# Tuning a minibinder against TrmB

The target is the sugar-specific transcriptional regulator TrmB.

Target sequence: MDEPRSELKIGADERTEAPNFDALRPPATVVSGDRTRDDFFDAVLTLDEPATASDVADRADHGVDAAREYLAWFERMGIVRQVTDSPATYERNQSYLNWRRVQTLRQEYATEELVDMLQSESERMVALGDEFGVDAPAEISISQYAAETDRSIEDVWDRLTSWKTARRRVALLERALNTGSSDGVNLQSAV

Starting binder: MSEIFKELKKIMKKLEEKFGVNAEEFFYDLRKEGKSNEEILEIFRSPPSLQEYLGKKYPFLLL

Modelled complex:
């Protein structure tokens, strides 16, 4: 005999729920005010290589002690990860950046718009891949390919960078559509 | 490598560092619109032109 009230919405819950950074609280020892947190958040999101707390403090225009506290907090939240120990350096966590971009797309665009964008970028990705005749951009040496095809390095760089960008967009759009519709699918092999 | 192209790559790094703009994504969209290297460089260098593009819906522009 069953239990009629316990409706089973199994797996339909927010399994794909990402961290809510607005609800997180900074350590008590950090500089007061949301502006300081926002400055450090923006600083770490723009890192293109591993950085020390001093580098992050300079980028955010705040003190190094505050930078250390925010970096520790951001690491606990998964926003950055520590790469080295002596000195400690940190880099952006790519999984967090991907998640953030997926959420932005889902907030800004309807599913139909995302499908149209995916179709357009997929067609462009295929066309660019056909131009180079290999399976992935990493197989191309720009200088060697330019010499072999009698094309300028600038032209090859442009087309190859476009191919890399189209591939990233396809992957991002697929994730945005998958997270919004298929929920519960685990994309552990995203490499 | 042309002087315009060298300058373009240098300012793309500045865009990422200073404005949180994904410069390769922005370059990609501008190239899709048919912009030349010179036109893209002028957009990247000119805050009024850049702000015009930031005001448009470019889905991949911001980090």
């Amino acid at each position: 005999m069953d239990e009629p009230r316990s409706e089973l919405k199994i797996g339909a819950d927010e399994r794909t729920e990402a961290p809510n950074f607005d609800a997180l609280r900074p350590p008590a020892t950090v500089v007061s005010g949301d502006r300081t947190r926002d400055d450090f958040f923006d600083a770490v999101l723009t890192l293109d290589e591993p950085a020390t707390a001093s580098d992050v403090a300079d980028r955010a225009d705040h003190g190094v002690d505050a930078a250390r506290e925010y970096l520790a907090w951001f690491e606990r939240m998964g926003i950055v990860r520590q790469v080295t120990d002596s000195p400690a350096t940190y880099e952006r966590n790519q999984s967090y950046l991907n998640w953030r971009r997926v959420q932005t797309l889902r907030q800004e665009y309807a599913t139909e718009e995302l499908v149209d964008m995916l179709q357009s970028e997929s067609e462009r990705m295929v066309a660019l891949g056909d131009e180079f005749g290999v399976d992935a951009p990493a197989e191309i040496s720009i200088s060697q390919y330019a010499a072999e095809t009698d094309r300028s390095i600038e032209d090859v760089w442009d087309r190859l960078t476009s191919w890399k960008t189209a591939r990233r967009r396809v992957a991002l759009l697929e994730r945005a559509l998958n997270t919004g519709s298929s929920d519960g699918v685990n994309l552990q092999s995203a490499v | 490598m042309s002087e315009i192209f060298k300058e373009l790559k240098k300012i793309m790094k500045k865009l990422e560092e200073k404005f949180g703009v994904n410069a390769e994504e922005f370059f990609y969209d501008l190239r899709k619109e048919g912009k030349s290297n010179e036109e893209i460089l002028e957009i990247f260098r000119s805050p009024p032109s850049l702000q015009e593009y930031l005001g448009k819906k470019y889905p991949f522009l911001l980090l």

All structures and effects described here are computed predictions, judged at the binding interface, and none was measured.

## Helix 2 and the binder's ends

Round 1 makes F27E and R31F in the binder's helix 2. Phe27 packs against target Trp157 and Asp158, and Arg31 forms a salt bridge with that aspartate. Predicted binding is far weaker, and no reliable pose emerges. Trading a complementary charge for a repelling one beside Asp158 probably hurts, as may losing the ring against Trp157.

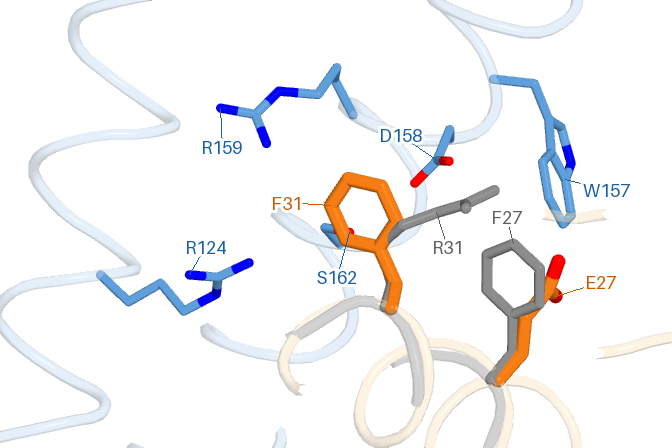
F27E and R31F overlaid on the earlier pose near target Trp157 and Asp158, with old side chains gray, new ones orange and target residues blue. Only one of the repeated predictions is pictured each time, with dashes for its possible hydrogen bonds; a bond that most other predictions lack is treated as absent in the text.

Round 2 pairs E24H with F60I. Glu24 touches target Thr161 and pairs with Arg168, while Phe60, in the C-terminal loop, lies against target Leu105, Met117, Arg169 and Leu172. The mutations are predicted to diminish binding greatly, leaving the placement uncertain. Histidine lacks the negative charge, and isoleucine may be too small for this largely hydrophobic patch.

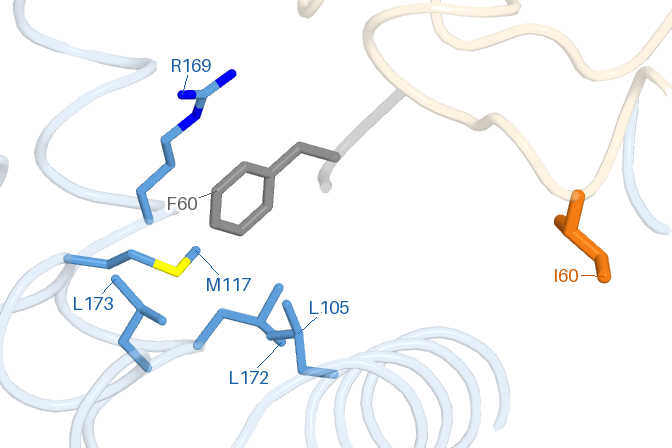
F60I overlaid on the earlier pose near target Leu105, Met117 and Leu172.

In round 3, Y28H accompanies L63E. Tyr28 hydrogen-bonds to target Glu121 and Arg124 and packs against Ser162, Thr165, Ala166 and Arg169. The terminal Leu63 only grazes target Arg101. This pair is predicted to be strongly deleterious, again without a dependable pose. Histidine probably cannot match tyrosine's reach.

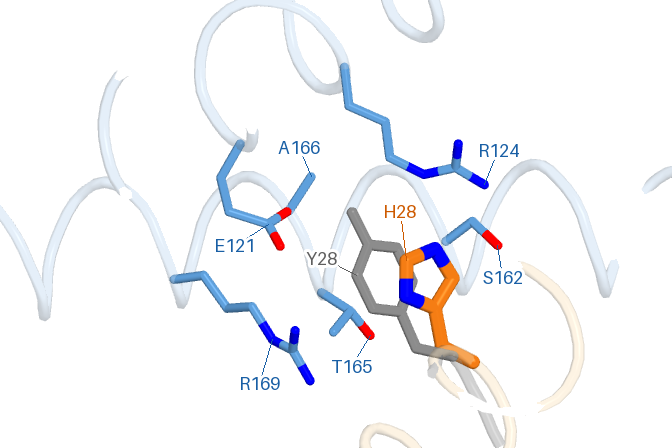
Y28H overlaid on the earlier pose near target Glu121, Arg124 and Arg169.

Round 4 introduces S2F and K9L. The backbone of Ser2 hydrogen-bonds to target Glu154, and Lys9 in helix 1 brushes target Trp157. Predicted binding drops sharply, and the model cannot settle on a placement. A bulky ring may crowd Glu154, though these sparse contacts explain little.

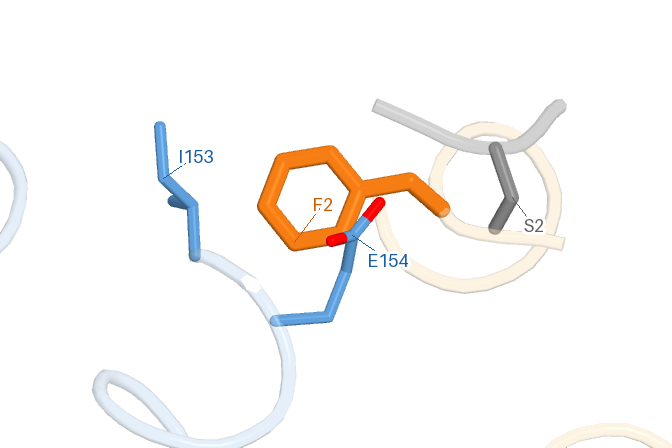
S2F overlaid on the earlier pose near target Ile153 and Glu154.

## Helix 1 and the target's charged surfaces

Round 5 combines E17R and F27Y. Glu17 in helix 1 grazes target Thr46, and Phe27 rests on target Trp157 and Asp158. The pair is predicted to boost binding and becomes the working design. Tyr27 keeps the packing and adds a hydrogen bond to Asp158, suggesting that a hydroxyl-bearing ring suits this partly polar site. Arg17 makes a backbone hydrogen bond with target Arg59, and binder Lys14 now meets target Phe21, so the credit cannot be assigned to one mutation.

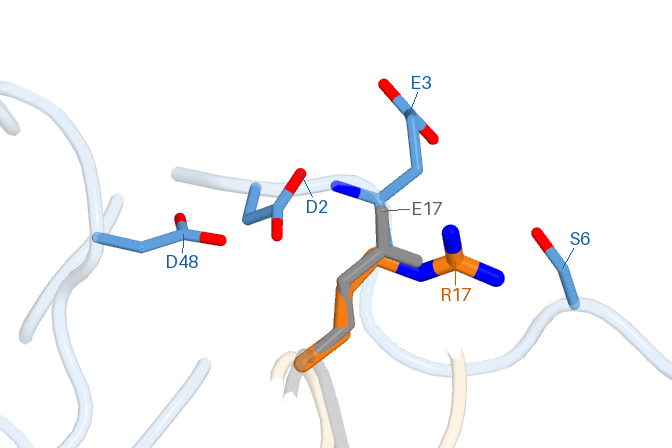
E17R, with the old binder overlaid on the new pose, near target Asp2, Glu3 and Asp48.

Round 6 makes the reversal R17E together with L54F. Arg17 holds its backbone bond to target Arg59, and Leu54 in helix 4 packs on target Leu24. Predicted binding is much weaker. The binder shifts, Glu17 only skims target Asp48, and Phe54 finds no lasting partner. Binder Lys14, Lys18 and Phe19 lose contacts with target Phe21, Asp22 and Leu24, perhaps because the larger ring disrupts this patch.

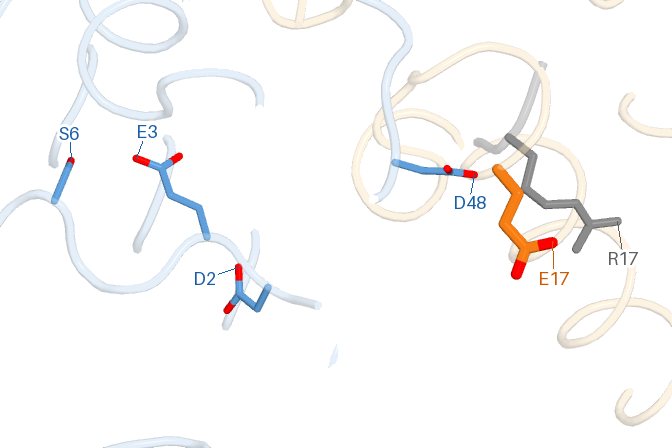
R17E near target Asp2, Glu3 and Asp48.

Round 7 brings E25D and N37R. Glu25 in helix 2 pairs with target Arg168 and Arg169, while Asn37 in helix 3 has no consistent contact. These mutations are predicted to be beneficial and join the working design. Asp25 keeps both salt bridges and packs on target Thr165. Arg37 hydrogen-bonds to the backbone of target Glu154 and pairs with Asp155 and Asp158, so a long, positive side chain appears to suit this acidic cluster. As the pose adjusts, binder Asn22 and Phe60 engage target Arg168 and binder Glu24 pairs with target Lys164, while Arg17 loses its backbone bond and Tyr28 leaves target Glu121.

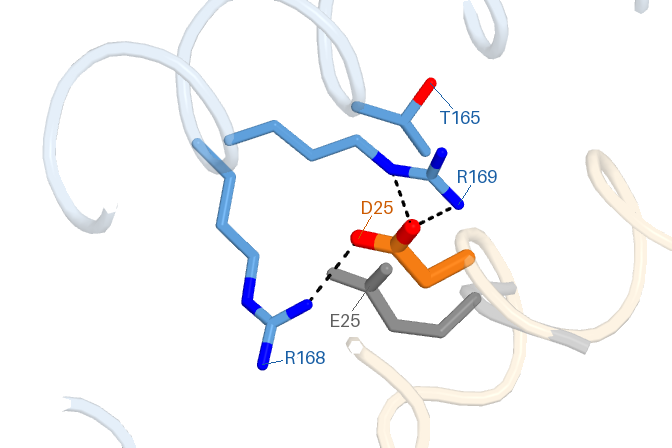
E25D beside target Thr165, Arg168 and Arg169.

## The rim of the interface

Round 8 tests M1L and L61Y. Met1 brushes target Ile153 and Glu154, and Leu61 has no regular partner. Binding is predicted to weaken. Leu1 and Tyr61 merely skim target Glu154 and Arg169, respectively. The pose moves, apparently at the expense of binder Ser2's hydrogen bond to Glu154 and Pro59's packing on target Tyr109.

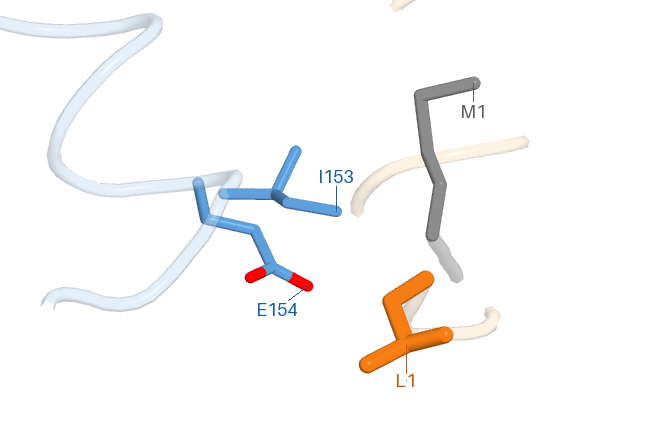
M1L near target Ile153 and Glu154.

Round 9 joins E16S to L63P. Glu16 in helix 1 makes no persistent contact, and Leu63 lightly touches target Arg101 and Arg168. The change is predicted to be deleterious. Ser16 remains unengaged, and Pro63 grazes target Leu97, Arg100 and Arg101. The likely cost lies elsewhere, since the shifted binder loses salt bridges to target Lys164 and Arg169.

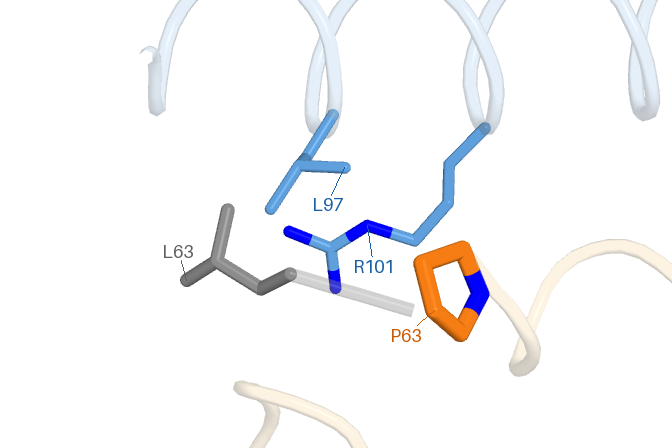
L63P, with the old binder overlaid on the new pose, near target Leu97 and Arg101.

Round 10 repeats L63P, replacing that lightly engaged leucine, alongside Y58P at a loop tyrosine with no stable target contact. Predicted binding is weaker. Pro58 gains no partner, and Pro63 skims target Arg92 and Arg101. The contacts offer no clear explanation, although prolines could restrict the tail's shape.

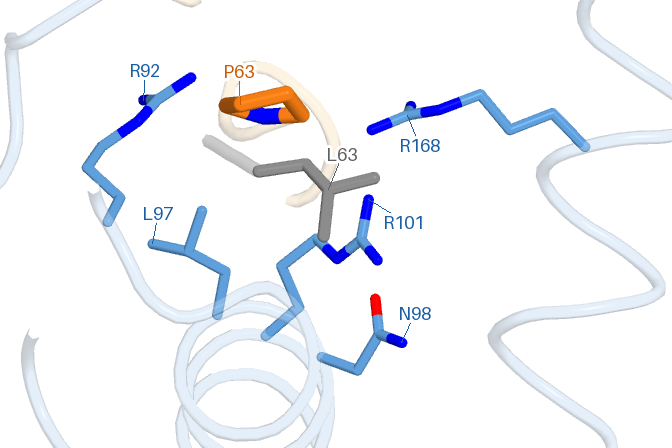
L63P near target Arg92, Arg101 and Arg168.

## Binder positions 28 and 59 and their surroundings

Round 11 makes Y28D and P59E. Tyr28 hydrogen-bonds to target Arg124 and packs against Ser162 and Arg169, while Pro59 rests on target Tyr109. The pair is predicted to diminish binding severely. Asp28 forms a salt bridge with Arg124 and a hydrogen bond with Ser162, but Glu59 only brushes target Arg100 and Thr104 in a shifted pose. The new polar contacts probably cannot replace the packing of two rings.

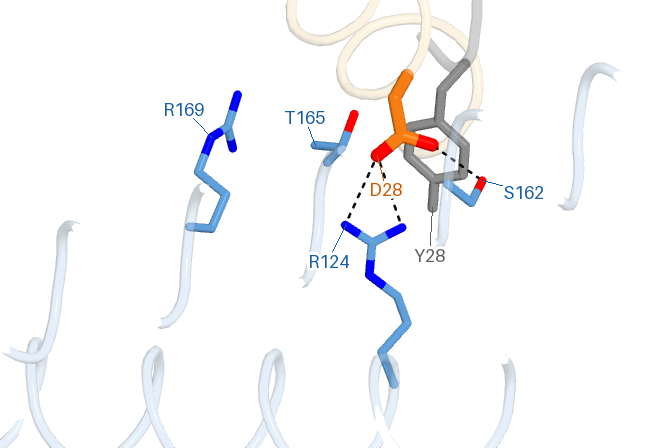
Y28D among target Arg124, Ser162, Thr165 and Arg169.

Round 12 combines E16S, at the unengaged glutamate, with P59E, at the proline on target Tyr109. Predicted binding falls steeply. Neither new residue holds a contact, and the displaced binder gains backbone bonds to target Arg92 and Gln94 but loses salt bridges to Lys164 and Arg169. Proline's compact, rigid ring may help position the loop.

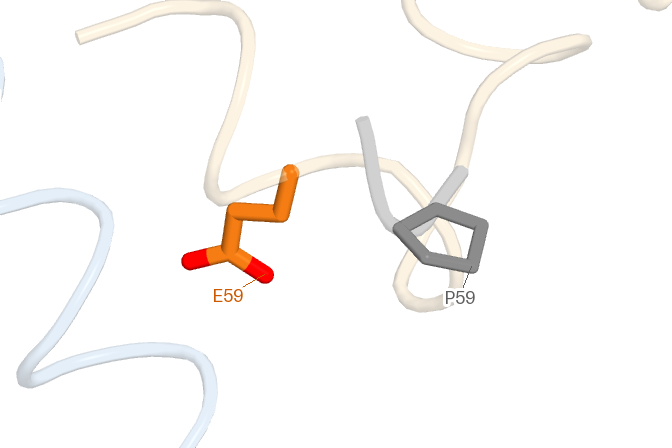
P59E, with the old binder overlaid on the new pose and no target residue close enough to draw.

In round 13, the mutations are R45M and P59N. Arg45 in helix 3 packs on target Pro19, and Pro59 on target Tyr109. This variant is predicted to bind more weakly. The pose changes, Met45 loses touch, and Asn59 only grazes target Arg100 and Arg101. Neutral asparagine also misses Tyr109, suggesting that the trouble at position 59 goes beyond charge.

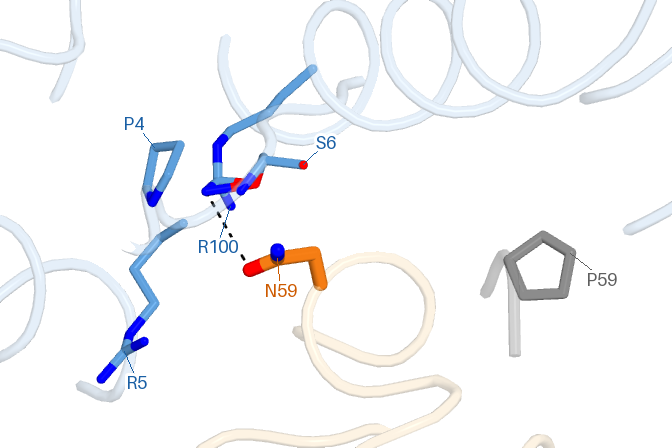
P59N, with the old binder overlaid on the new pose, near target Arg5 and Arg100.

Round 14 pairs K10E with Y28D. Lys10 in helix 1 has no steady partner, whereas Tyr28 lies against target Arg124, Ser162 and Arg169. The mutations are predicted to be deleterious. Glu10 stays unengaged, while Asp28 pairs with both arginines and hydrogen-bonds to Ser162. Even with Pro59 intact, matching charges seems a poor substitute for tyrosine's broad surface.

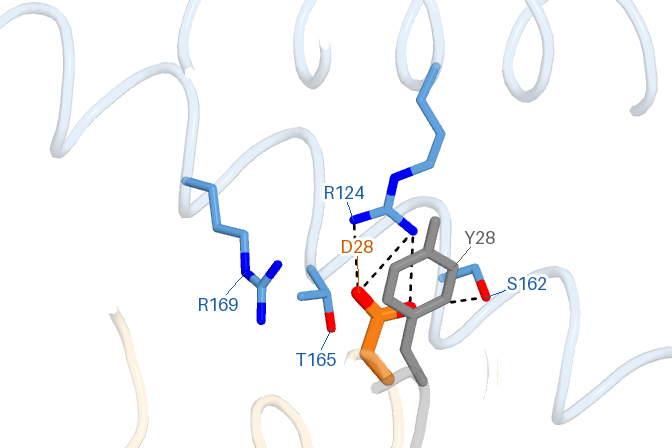
Y28D beside target Arg124, Ser162 and Arg169.

## The hydrophobic patches and target Arg169

Round 15 introduces R17K and L50V. Arg17 now lacks a lasting contact, and Leu50 in helix 4 packs on target Phe21 and Leu24. Predicted binding declines. In the shifted pose, Lys17 touches target Asp48 and pairs with Glu49, but Val50 loses its contacts. Valine is probably too short to reach the hydrophobic patch.

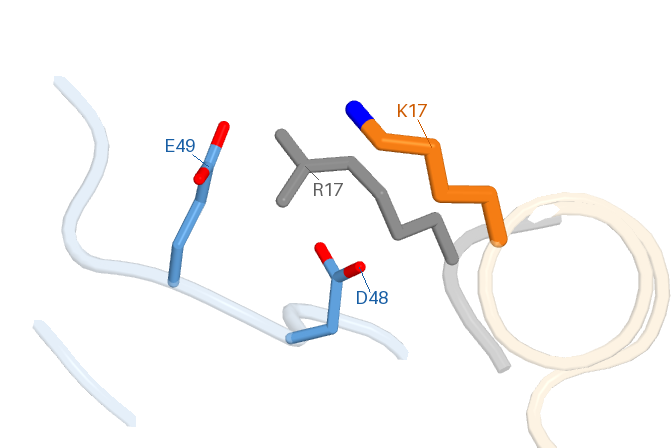
R17K, with the old binder overlaid on the new pose, near target Asp48 and Glu49.

Round 16 tries P59E with L62Y. Pro59 sits on target Tyr109, and the backbone of Leu62 hydrogen-bonds to target Arg168. The pair is predicted to diminish binding. Glu59 finds a salt bridge with target Arg100, while Tyr62 only skims Arg169. The binder moves, and Asp25 and Tyr28 lose contacts with Arg169, which likely outweighs the new charge pair.

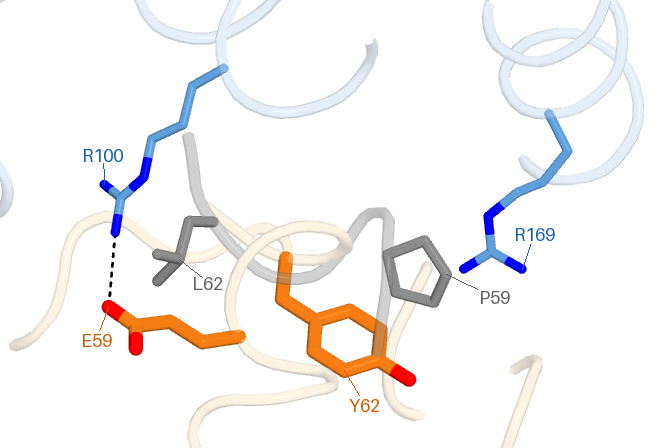
P59E and L62Y, with the old binder overlaid on the new pose, near target Arg100 and Arg169.

Round 17 makes L15M and D29I. Leu15 in helix 1 packs on target Phe21, and Asp29 in helix 2 pairs with target Arg169. Predicted binding is far weaker. The pose shifts, and neither replacement keeps a contact. Isoleucine cannot complement arginine's charge, and flexible methionine may fit Phe21 less snugly.

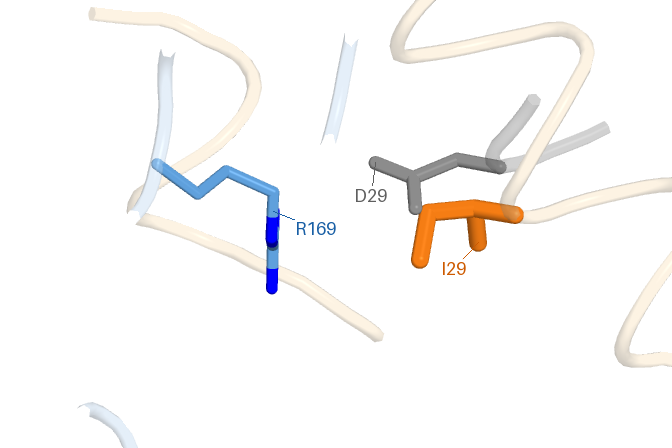
D29I near target Arg169.

Round 18 combines F5S and F19Y in helix 1. Phe5 packs against target Glu154 and Trp157, and Phe19 against target Phe21, Leu24 and Arg25. These mutations are predicted to be deleterious. Ser5 only brushes Glu154, Tyr19 disengages, and the repositioned binder loses Met12's contact with Trp157. Serine is probably too small, while the added hydroxyl may not suit the mostly nonpolar site around position 19.

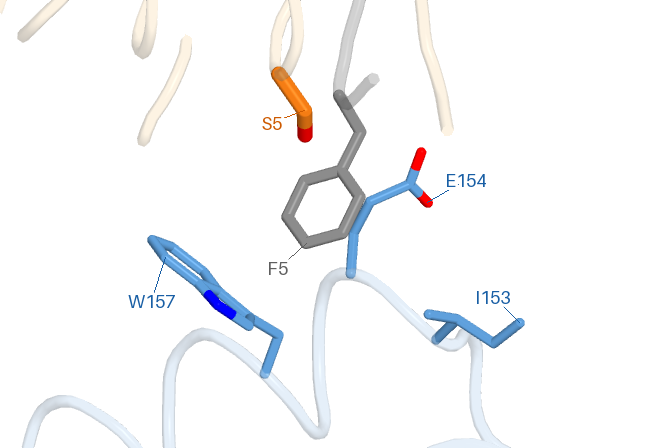
F5S near target Ile153, Glu154 and Trp157.

## The resulting design

The best design comes from round 7 and carries E17R, E25D, F27Y and N37R. Its modelled interface is confident, and its predicted binding is much stronger than that of the starting binder.

Final binder: MSEIFKELKKIMKKLERKFGVNAEDFYYDLRKEGKSREEILEIFRSPPSLQEYLGKKYPFLLL

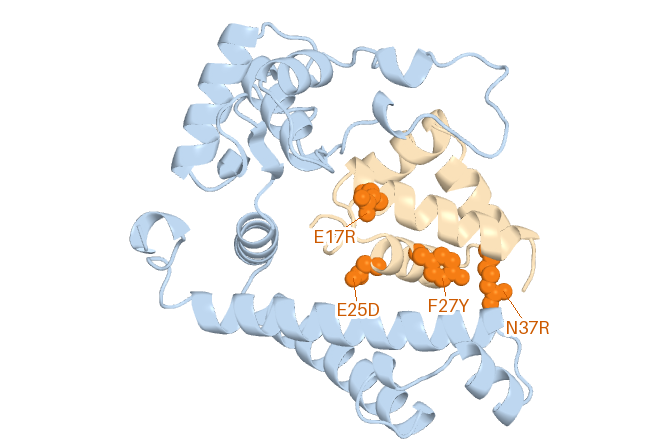
The final complex, with the target pale blue, the binder pale orange and side chains that differ from the start as orange spheres.

## What TrmB wants from a binder

Because mutations came in pairs, preferences at single positions are inferences. The predictions favor matching charges along the target stretch from Glu154 to Arg169. Binder Arg31 and Arg37 face its acidic residues, while Glu24, Asp25 and Asp29 meet Lys164, Arg168 and Arg169. Tyrosines at binder positions 27 and 28 combine packing with hydrogen bonds to target Asp158 and Arg124.

They also favor full-sized nonpolar side chains at three patches: binder Phe5 and Met12 on target Trp157; binder Leu15, Phe19 and Leu50 around target Phe21 and Leu24; and binder Phe60 on target Leu105, Met117 and Leu172, with the neighboring Pro59 on target Tyr109.

The predictions argue against shrinking these packing residues, replacing Pro59 with a polar residue, adding prolines to the tail, or putting negative charge beside target Asp158. A new salt bridge is not expected to help when it costs established packing or pulls the binder away from its other contacts.